# Designing an antibody against a Spirochaetota response regulatory domain

This site on a Spirochaetota response regulatory domain-containing protein mixes hydrophobic side chains, exposed backbone and charges of both signs. An antibody Fv must cover it without stranding polar groups.

Target: MTKSYLYRKILIIEDDEIFLKPLVKFLTTNQFQVNIANNALTGIDLQDNIKFDIIITDLRMEGMSGAEAITKISAKYPDSKIIVVSGFVKEDEEFKQIKNNTQVCAVYEKPVDFNELLDKIKESL

Starting Fv: VH: EVQLVESGGGLVQPGGSLRLSCAASGFTYDYYDLHWVRQAPGKGLEWVAYIWIDDDDKYYADSVKGRFTISADTSKNTAYLQMNSLRAEDTAVYYCARLTLFIIPDGDNSDYWGQGTLVTVSS VL: DIQMTQSPSSLSASVGDRVTITCRASQSISYNLAWYQQKPGKAPKLLIYSFSFLASGVPSRFSGSRSGTDFTLTISSLQPEDFATYYCQQQLLPPFTFGQGTKVEIK

In silico complex, binder last:
Amino acid sequence: MTKSYLYRKILIIEDDEIFLKPLVKFLTTNQFQVNIANNALTGIDLQDNIKFDIIITDLRMEGMSGAEAITKISAKYPDSKIIVVSGFVKEDEEFKQIKNNTQVCAVYEKPVDFNELLDKIKESL
Amino acid sequence: EVQLVESGGGLVQPGGSLRLSCAASGFTYDYYDLHWVRQAPGKGLEWVAYIWIDDDDKYYADSVKGRFTISADTSKNTAYLQMNSLRAEDTAVYYCARLTLFIIPDGDNSDYWGQGTLVTVSS
Amino acid sequence: DIQMTQSPSSLSASVGDRVTITCRASQSISYNLAWYQQKPGKAPKLLIYSFSFLASGVPSRFSGSRSGTDFTLTISSLQPEDFATYYCQQQLLPPFTFGQGTKVEIK
Repeated sequence: MTKSYLYRKILIIEDDEIFLKPLVKFLTTNQFQVNIANNALTGIDLQDNIKFDIIITDLRMEGMSGAEAITKISAKYPDSKIIVVSGFVKEDEEFKQIKNNTQVCAVYEKPVDFNELLDKIKESL
Repeated sequence: EVQLVESGGGLVQPGGSLRLSCAASGFTYDYYDLHWVRQAPGKGLEWVAYIWIDDDDKYYADSVKGRFTISADTSKNTAYLQMNSLRAEDTAVYYCARLTLFIIPDGDNSDYWGQGTLVTVSS
Repeated sequence: DIQMTQSPSSLSASVGDRVTITCRASQSISYNLAWYQQKPGKAPKLLIYSFSFLASGVPSRFSGSRSGTDFTLTISSLQPEDFATYYCQQQLLPPFTFGQGTKVEIK
């Protein structure tokens, strides 16, 4: 849209390094600034310190679930925008918890087309 | 080419004050944070403070909290560290730095440090 | 505050050796660790950020890895220019504490 996408800040909450590393490379190649966390609690710690424009999160993680993280982040940071990328099934109870959250801009199942994800990121900014 | 240049170091008595400056130039995009890191002679690195330029958010190490104040003047691309109630243990080379807190596009994933300015707190 | 415990405090090695330096965080810092190299009289220089990403211009003989709260810097084949002091730094929460440093000396 405009050069306002340049260096916009993205947080990725993902514990699978095999999925994470290509996604980080893709987003930084597309001129985003990226920070990463391997669990929801440290992701929230980063958000408390750094105001990210987009949060990309998994739903299934060790410890605090992605759905719980989404609830906490959206309640505390009403301007944050959240994209879910997960290997969950559609009847997953965690999906039901977040499907009506207005800060959740999209939900994708893995594997995800990175170009489709990029288009959604740009649309949400 | 990105440059950070510290100034304002010197010799000061305990209880005295100094103001350090960090002049920034050559950035290809707005920087979001500036850090002060110090190193006592023959010792390791100690993080001191940082400021998020956009939000004016500031954080301090416990060892300097209440005595040091970080600030920035964006019109001059300069950050400051006001150091009050100085103690002998504050003697160090003070670096200003832009640290890589984000994974960013290739060619931009470097930190930037000034040359350092020596502060000596001695009777 | 998050404590960063670095080991060893010093080591002696020869050109061509594989060198390993370890840094342990006192609590989870996720991926948020940087490694720095510092030569006498110079400012530190970033080697690795977010535990395993190489900074611009850093040779591929440098690598980083993690296991839980244990982080490792590896130099696969030590070169003459690698004799320096190395520091880790956690970057999750302020204060962004450094490890104590590891001096790598020529044998």

All structures, and all judgments of whether binding rises, falls or holds, are computed rather than measured. Binder residues carry HC (heavy chain) or LC (light chain), numbered sequentially along each; unprefixed residues are the target's.

## Variant 1

Q: LC L93, in CDR-L3, rests against D45. What is LC L93K likely to do to binding?

A: Likely enhance it, so it is carried forward. Lysine keeps the packing and adds a salt bridge to D45, which probably explains the gain.

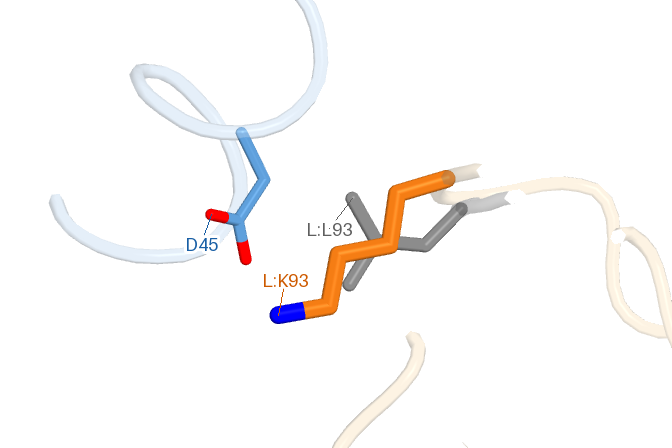
LC L93K beside D45, with the old side chain gray, the new orange and target residues blue. Throughout, dashed lines are the polar contacts of just the one model drawn; a bond that most other predictions lack is treated as absent in the text.

## Variant 2

Q: HC Y29 touches Y7. LC Y31, in CDR-L1, hydrogen-bonds to E14's backbone and contacts E17, L20, I36, A37 and N38. Does HC Y29G + LC Y31H make a better or worse predicted binder?

A: A worse one. Glycine loses Y7, while histidine only bonds to E17 and touches I36. Losing the LC tyrosine's broad coverage is the likelier cause.

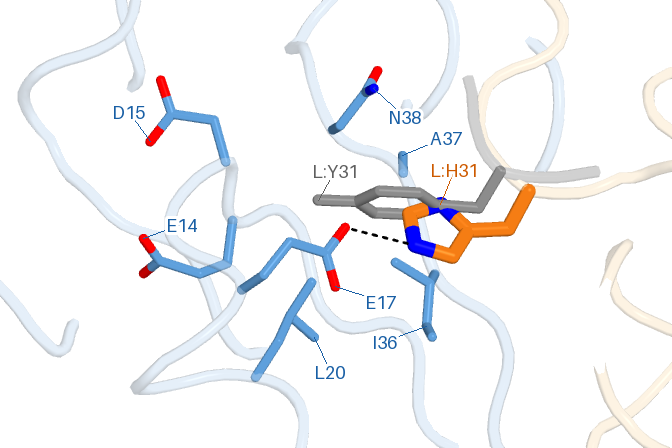
LC Y31H with E14, E17, L20 and I36.

## Variant 3

Q: HC Y29 touches Y7; LC F96 grazes N49. Would HC Y29K + LC F96V be expected to bind less well than the best design so far?

A: No, about as well. Neither replacement holds a contact, suggesting both old contacts contribute little. The edits are dropped.

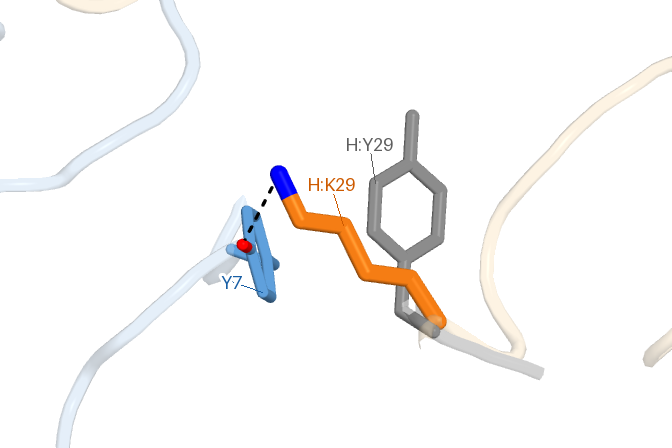
HC Y29K near Y7.

## Variant 4

Q: HC D57 pairs with K51. HC I103, in CDR-H3, lies against V24, T28, V34 and I36, bonding backbone to backbone with V34. What happens to predicted binding with HC D57E + HC I103Y?

A: It decreases. The salt bridge and backbone bond disappear, and tyrosine touches only Q33. Its ring may be too bulky for this hydrophobic patch.

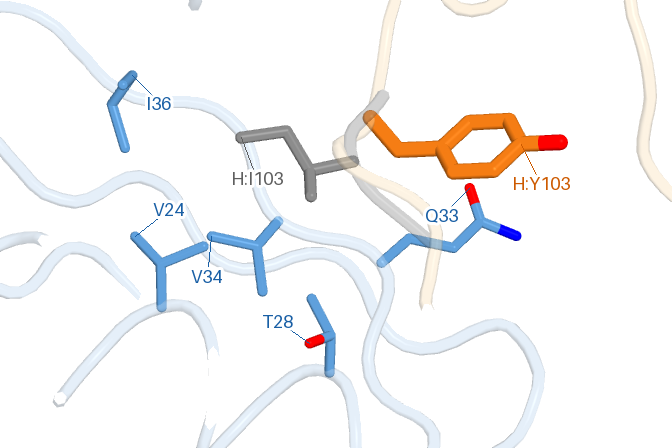
HC I103Y with V24, T28, Q33, V34 and I36.

## Variant 5

Q: HC D106 has no lasting contact here. LC S30 hydrogen-bonds to N38 and touches T42, while LC Y31 spans E14 to N38. Where does HC D106T + LC S30N + LC Y31M rank in predicted binding?

A: Far below the best design so far. No reliable complex emerges, so contacts cannot explain it, though disrupting neighboring CDR-L1 anchors is plausible.

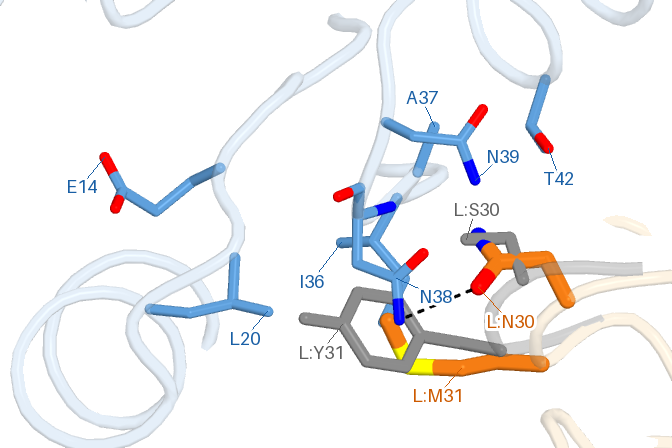
LC Y31M + LC S30N near I36, N38 and T42.

## Variant 6

Q: HC Y29 touches Y7; LC S52, in CDR-L2, barely reaches K21. Is HC Y29F + LC S52D the better predicted binder?

A: Yes, and both edits are kept. Phenylalanine lets go of Y7, while aspartate forms a salt bridge with K21 despite nearby E17. That bridge may drive the gain, but HC Y31 also picks up Y5 and L6.

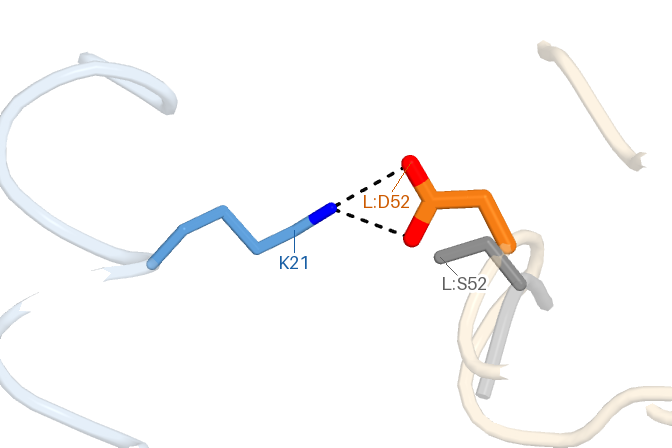
LC S52D beside K21.

## Variant 7

Q: HC P105, in CDR-H3, sits against Y7, Q31, F32 and Q33; LC I29 brushes T42. What is HC P105T + LC I29L likely to do to binding?

A: Likely diminish it greatly. Leucine still brushes T42, but threonine merely skims T28. Proline's rigid ring probably shapes the loop for those lost contacts.

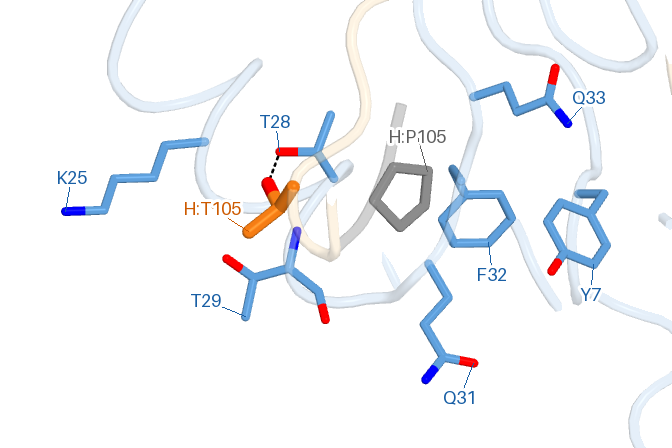
HC P105T with Y7, T28, Q31, F32 and Q33.

## Variant 8

Q: LC F96, in CDR-L3, grazes N49. Does LC F96Y make a better or worse predicted binder?

A: Neither; it stays comparable and is set aside. Tyrosine also just grazes N49, its hydroxyl apparently adding little here.

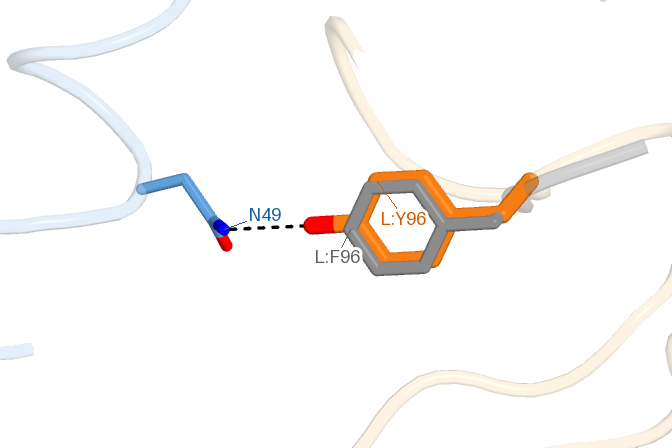
LC F96Y near N49.

## Variant 9

Q: HC D54 has no steady partner; LC Y31 covers the patch around L20 and I36. Would HC D54F + LC Y31R be expected to bind less well?

A: Yes, less well. Phenylalanine finds no partner. Arginine pairs with E17 but approaches positive K21 and gives up E14, L20 and A37. A salt bridge seems a poor substitute for tyrosine's fit.

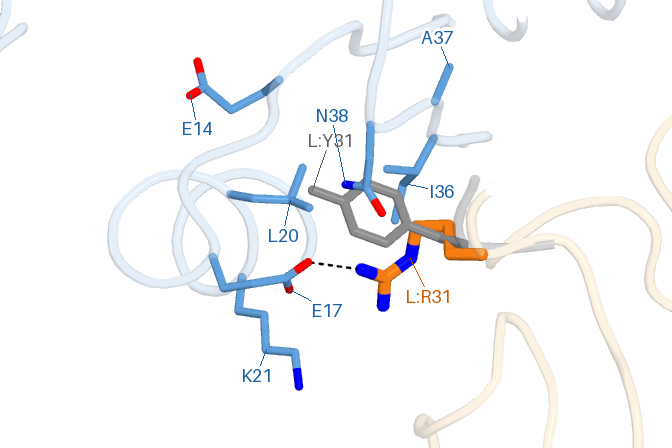
LC Y31R with E14, E17, L20, K21 and I36.

## Variant 10

Q: HC Y50, in CDR-H2, hydrogen-bonds to N49. What happens to predicted binding with HC Y50F?

A: It stays put, and the tyrosine remains. Phenylalanine loses the bond, but HC W52 gains one to N49's backbone, perhaps compensating.

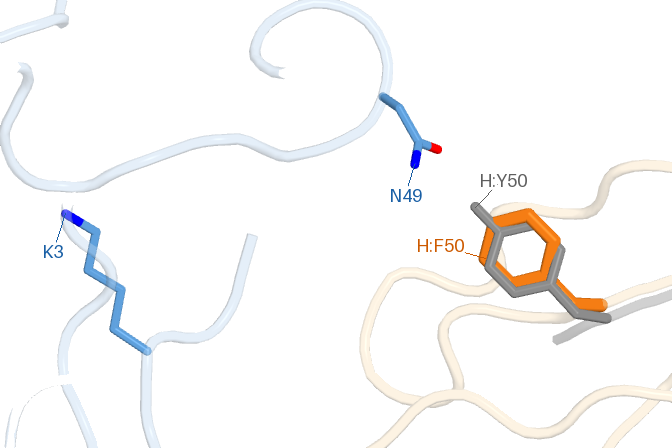
HC Y50F near N49.

## Variant 11

Q: In CDR-H3, HC F102 contacts K9, Q33, I50 and F52, and HC I104 skims T28 and Q33. LC F96 grazes N49. Where does HC F102L + HC I104P + LC F96Y rank in predicted binding?

A: Above the best design so far, which it replaces. Leucine keeps phenylalanine's partners and adds N35, proline remains peripheral, and tyrosine now hydrogen-bonds to N49. HC D106 gains a K25 salt bridge and a backbone bond to T28. Proline may set the loop's shape, but no edit earns sole credit, and LC F96Y alone was neutral.

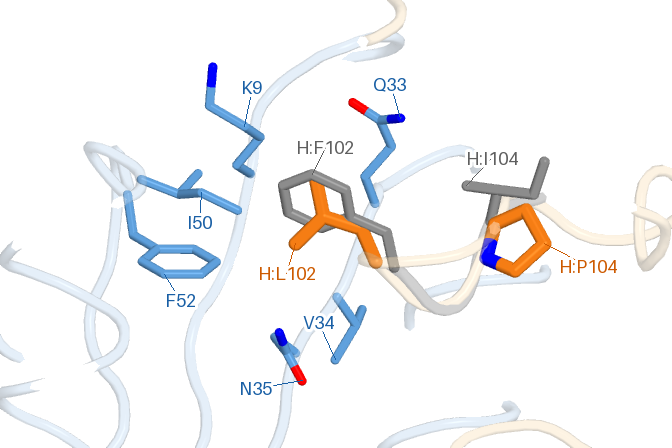
HC F102L + HC I104P with K9, Q33, N35, I50 and F52.

## Variant 12

Q: HC D55 has no stable contact, HC Y59 brushes D48 and N49, and LC L92 lies on T42, D45 and L46. Is HC D55L + HC Y59F + LC L92E the better predicted binder?

A: No, a poorer one. The HC replacements make little or no contact. Glutamate loses L46 and sits near negative D45, and LC K93's salt bridge vanishes, suggesting repulsion.

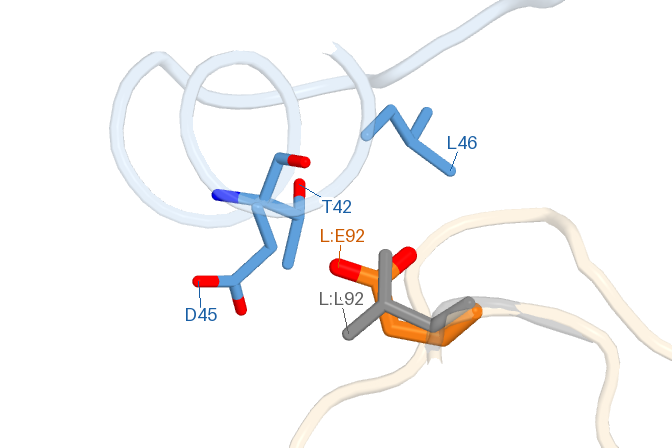
LC L92E with T42, D45 and L46.

## Variant 13

Q: HC Y32 holds no contact, HC I103 covers V24, V34 and I36, and LC S30 bonds to N38. What is HC Y32W + HC I103R + LC S30V likely to do to binding?

A: Likely diminish it sharply. Tryptophan reaches Y7 and Q33, but arginine keeps only V34, and valine cannot reproduce serine's hydrogen bonds. Either loss could be responsible.

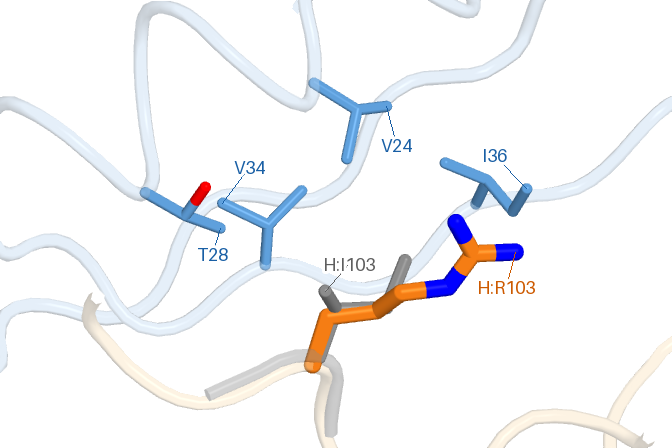
HC I103R with V24, T28, V34 and I36.

## Variant 14

Q: HC L102 contacts K9, Q33, N35, I50 and F52; HC I103 covers V24, V34 and I36. Does HC L102R + HC I103L make a better or worse predicted binder?

A: A far worse one. The new leucine preserves isoleucine's contacts, so suspicion falls on arginine, which bonds to Q33 but loses F52 and brings positive charge beside K9.

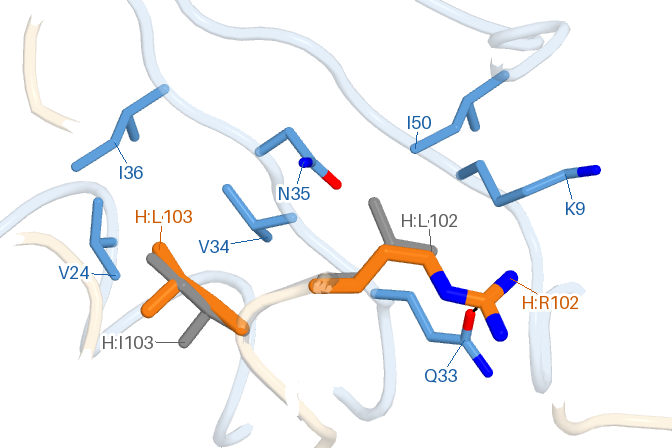
HC L102R + HC I103L with K9, V24, V34, I36 and I50.

## What the target wants

Variant 11 is the overall best, predicted to bind far better than the start, with a confidently modelled interface. It carries HC Y29F + HC F102L + HC I104P + LC S52D + LC L93K + LC F96Y.

Final Fv: VH: EVQLVESGGGLVQPGGSLRLSCAASGFTFDYYDLHWVRQAPGKGLEWVAYIWIDDDDKYYADSVKGRFTISADTSKNTAYLQMNSLRAEDTAVYYCARLTLLIPPDGDNSDYWGQGTLVTVSS VL: DIQMTQSPSSLSASVGDRVTITCRASQSISYNLAWYQQKPGKAPKLLIYSFDFLASGVPSRFSGSRSGTDFTLTISSLQPEDFATYYCQQQLKPPYTFGQGTKVEIK

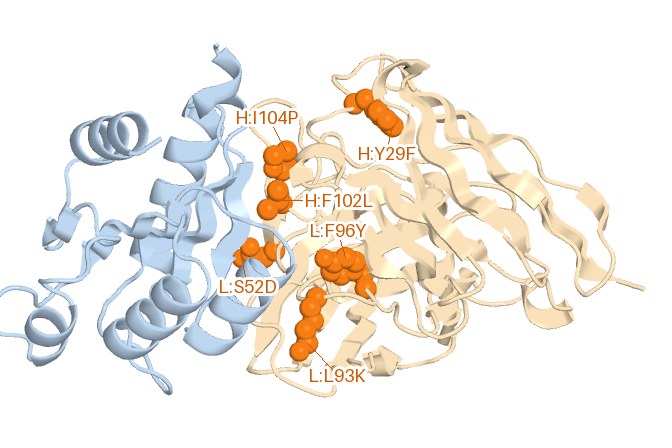
The final complex, with the target pale blue, the binder pale orange and changed side chains as orange spheres.

The predictions favor a hydrophobic CDR-H3: leucine at HC 102 against I50 and F52, isoleucine at HC 103 over V24, V34 and I36 with its backbone bonded to V34, and proline at HC 105. They also favor serine at LC 30 for N38, tyrosine at LC 31 across L20 and I36, and leucine at LC 92 on L46. Charge seems to help where it meets its opposite without sacrificing packing: lysine at LC 93 for D45 and aspartate at LC 52 for K21.

Although most edits were tested in combination, the predictions argue against replacing LC Y31 or HC P105, adding bulk or charge at HC 103, and placing like charges beside K9 or D45.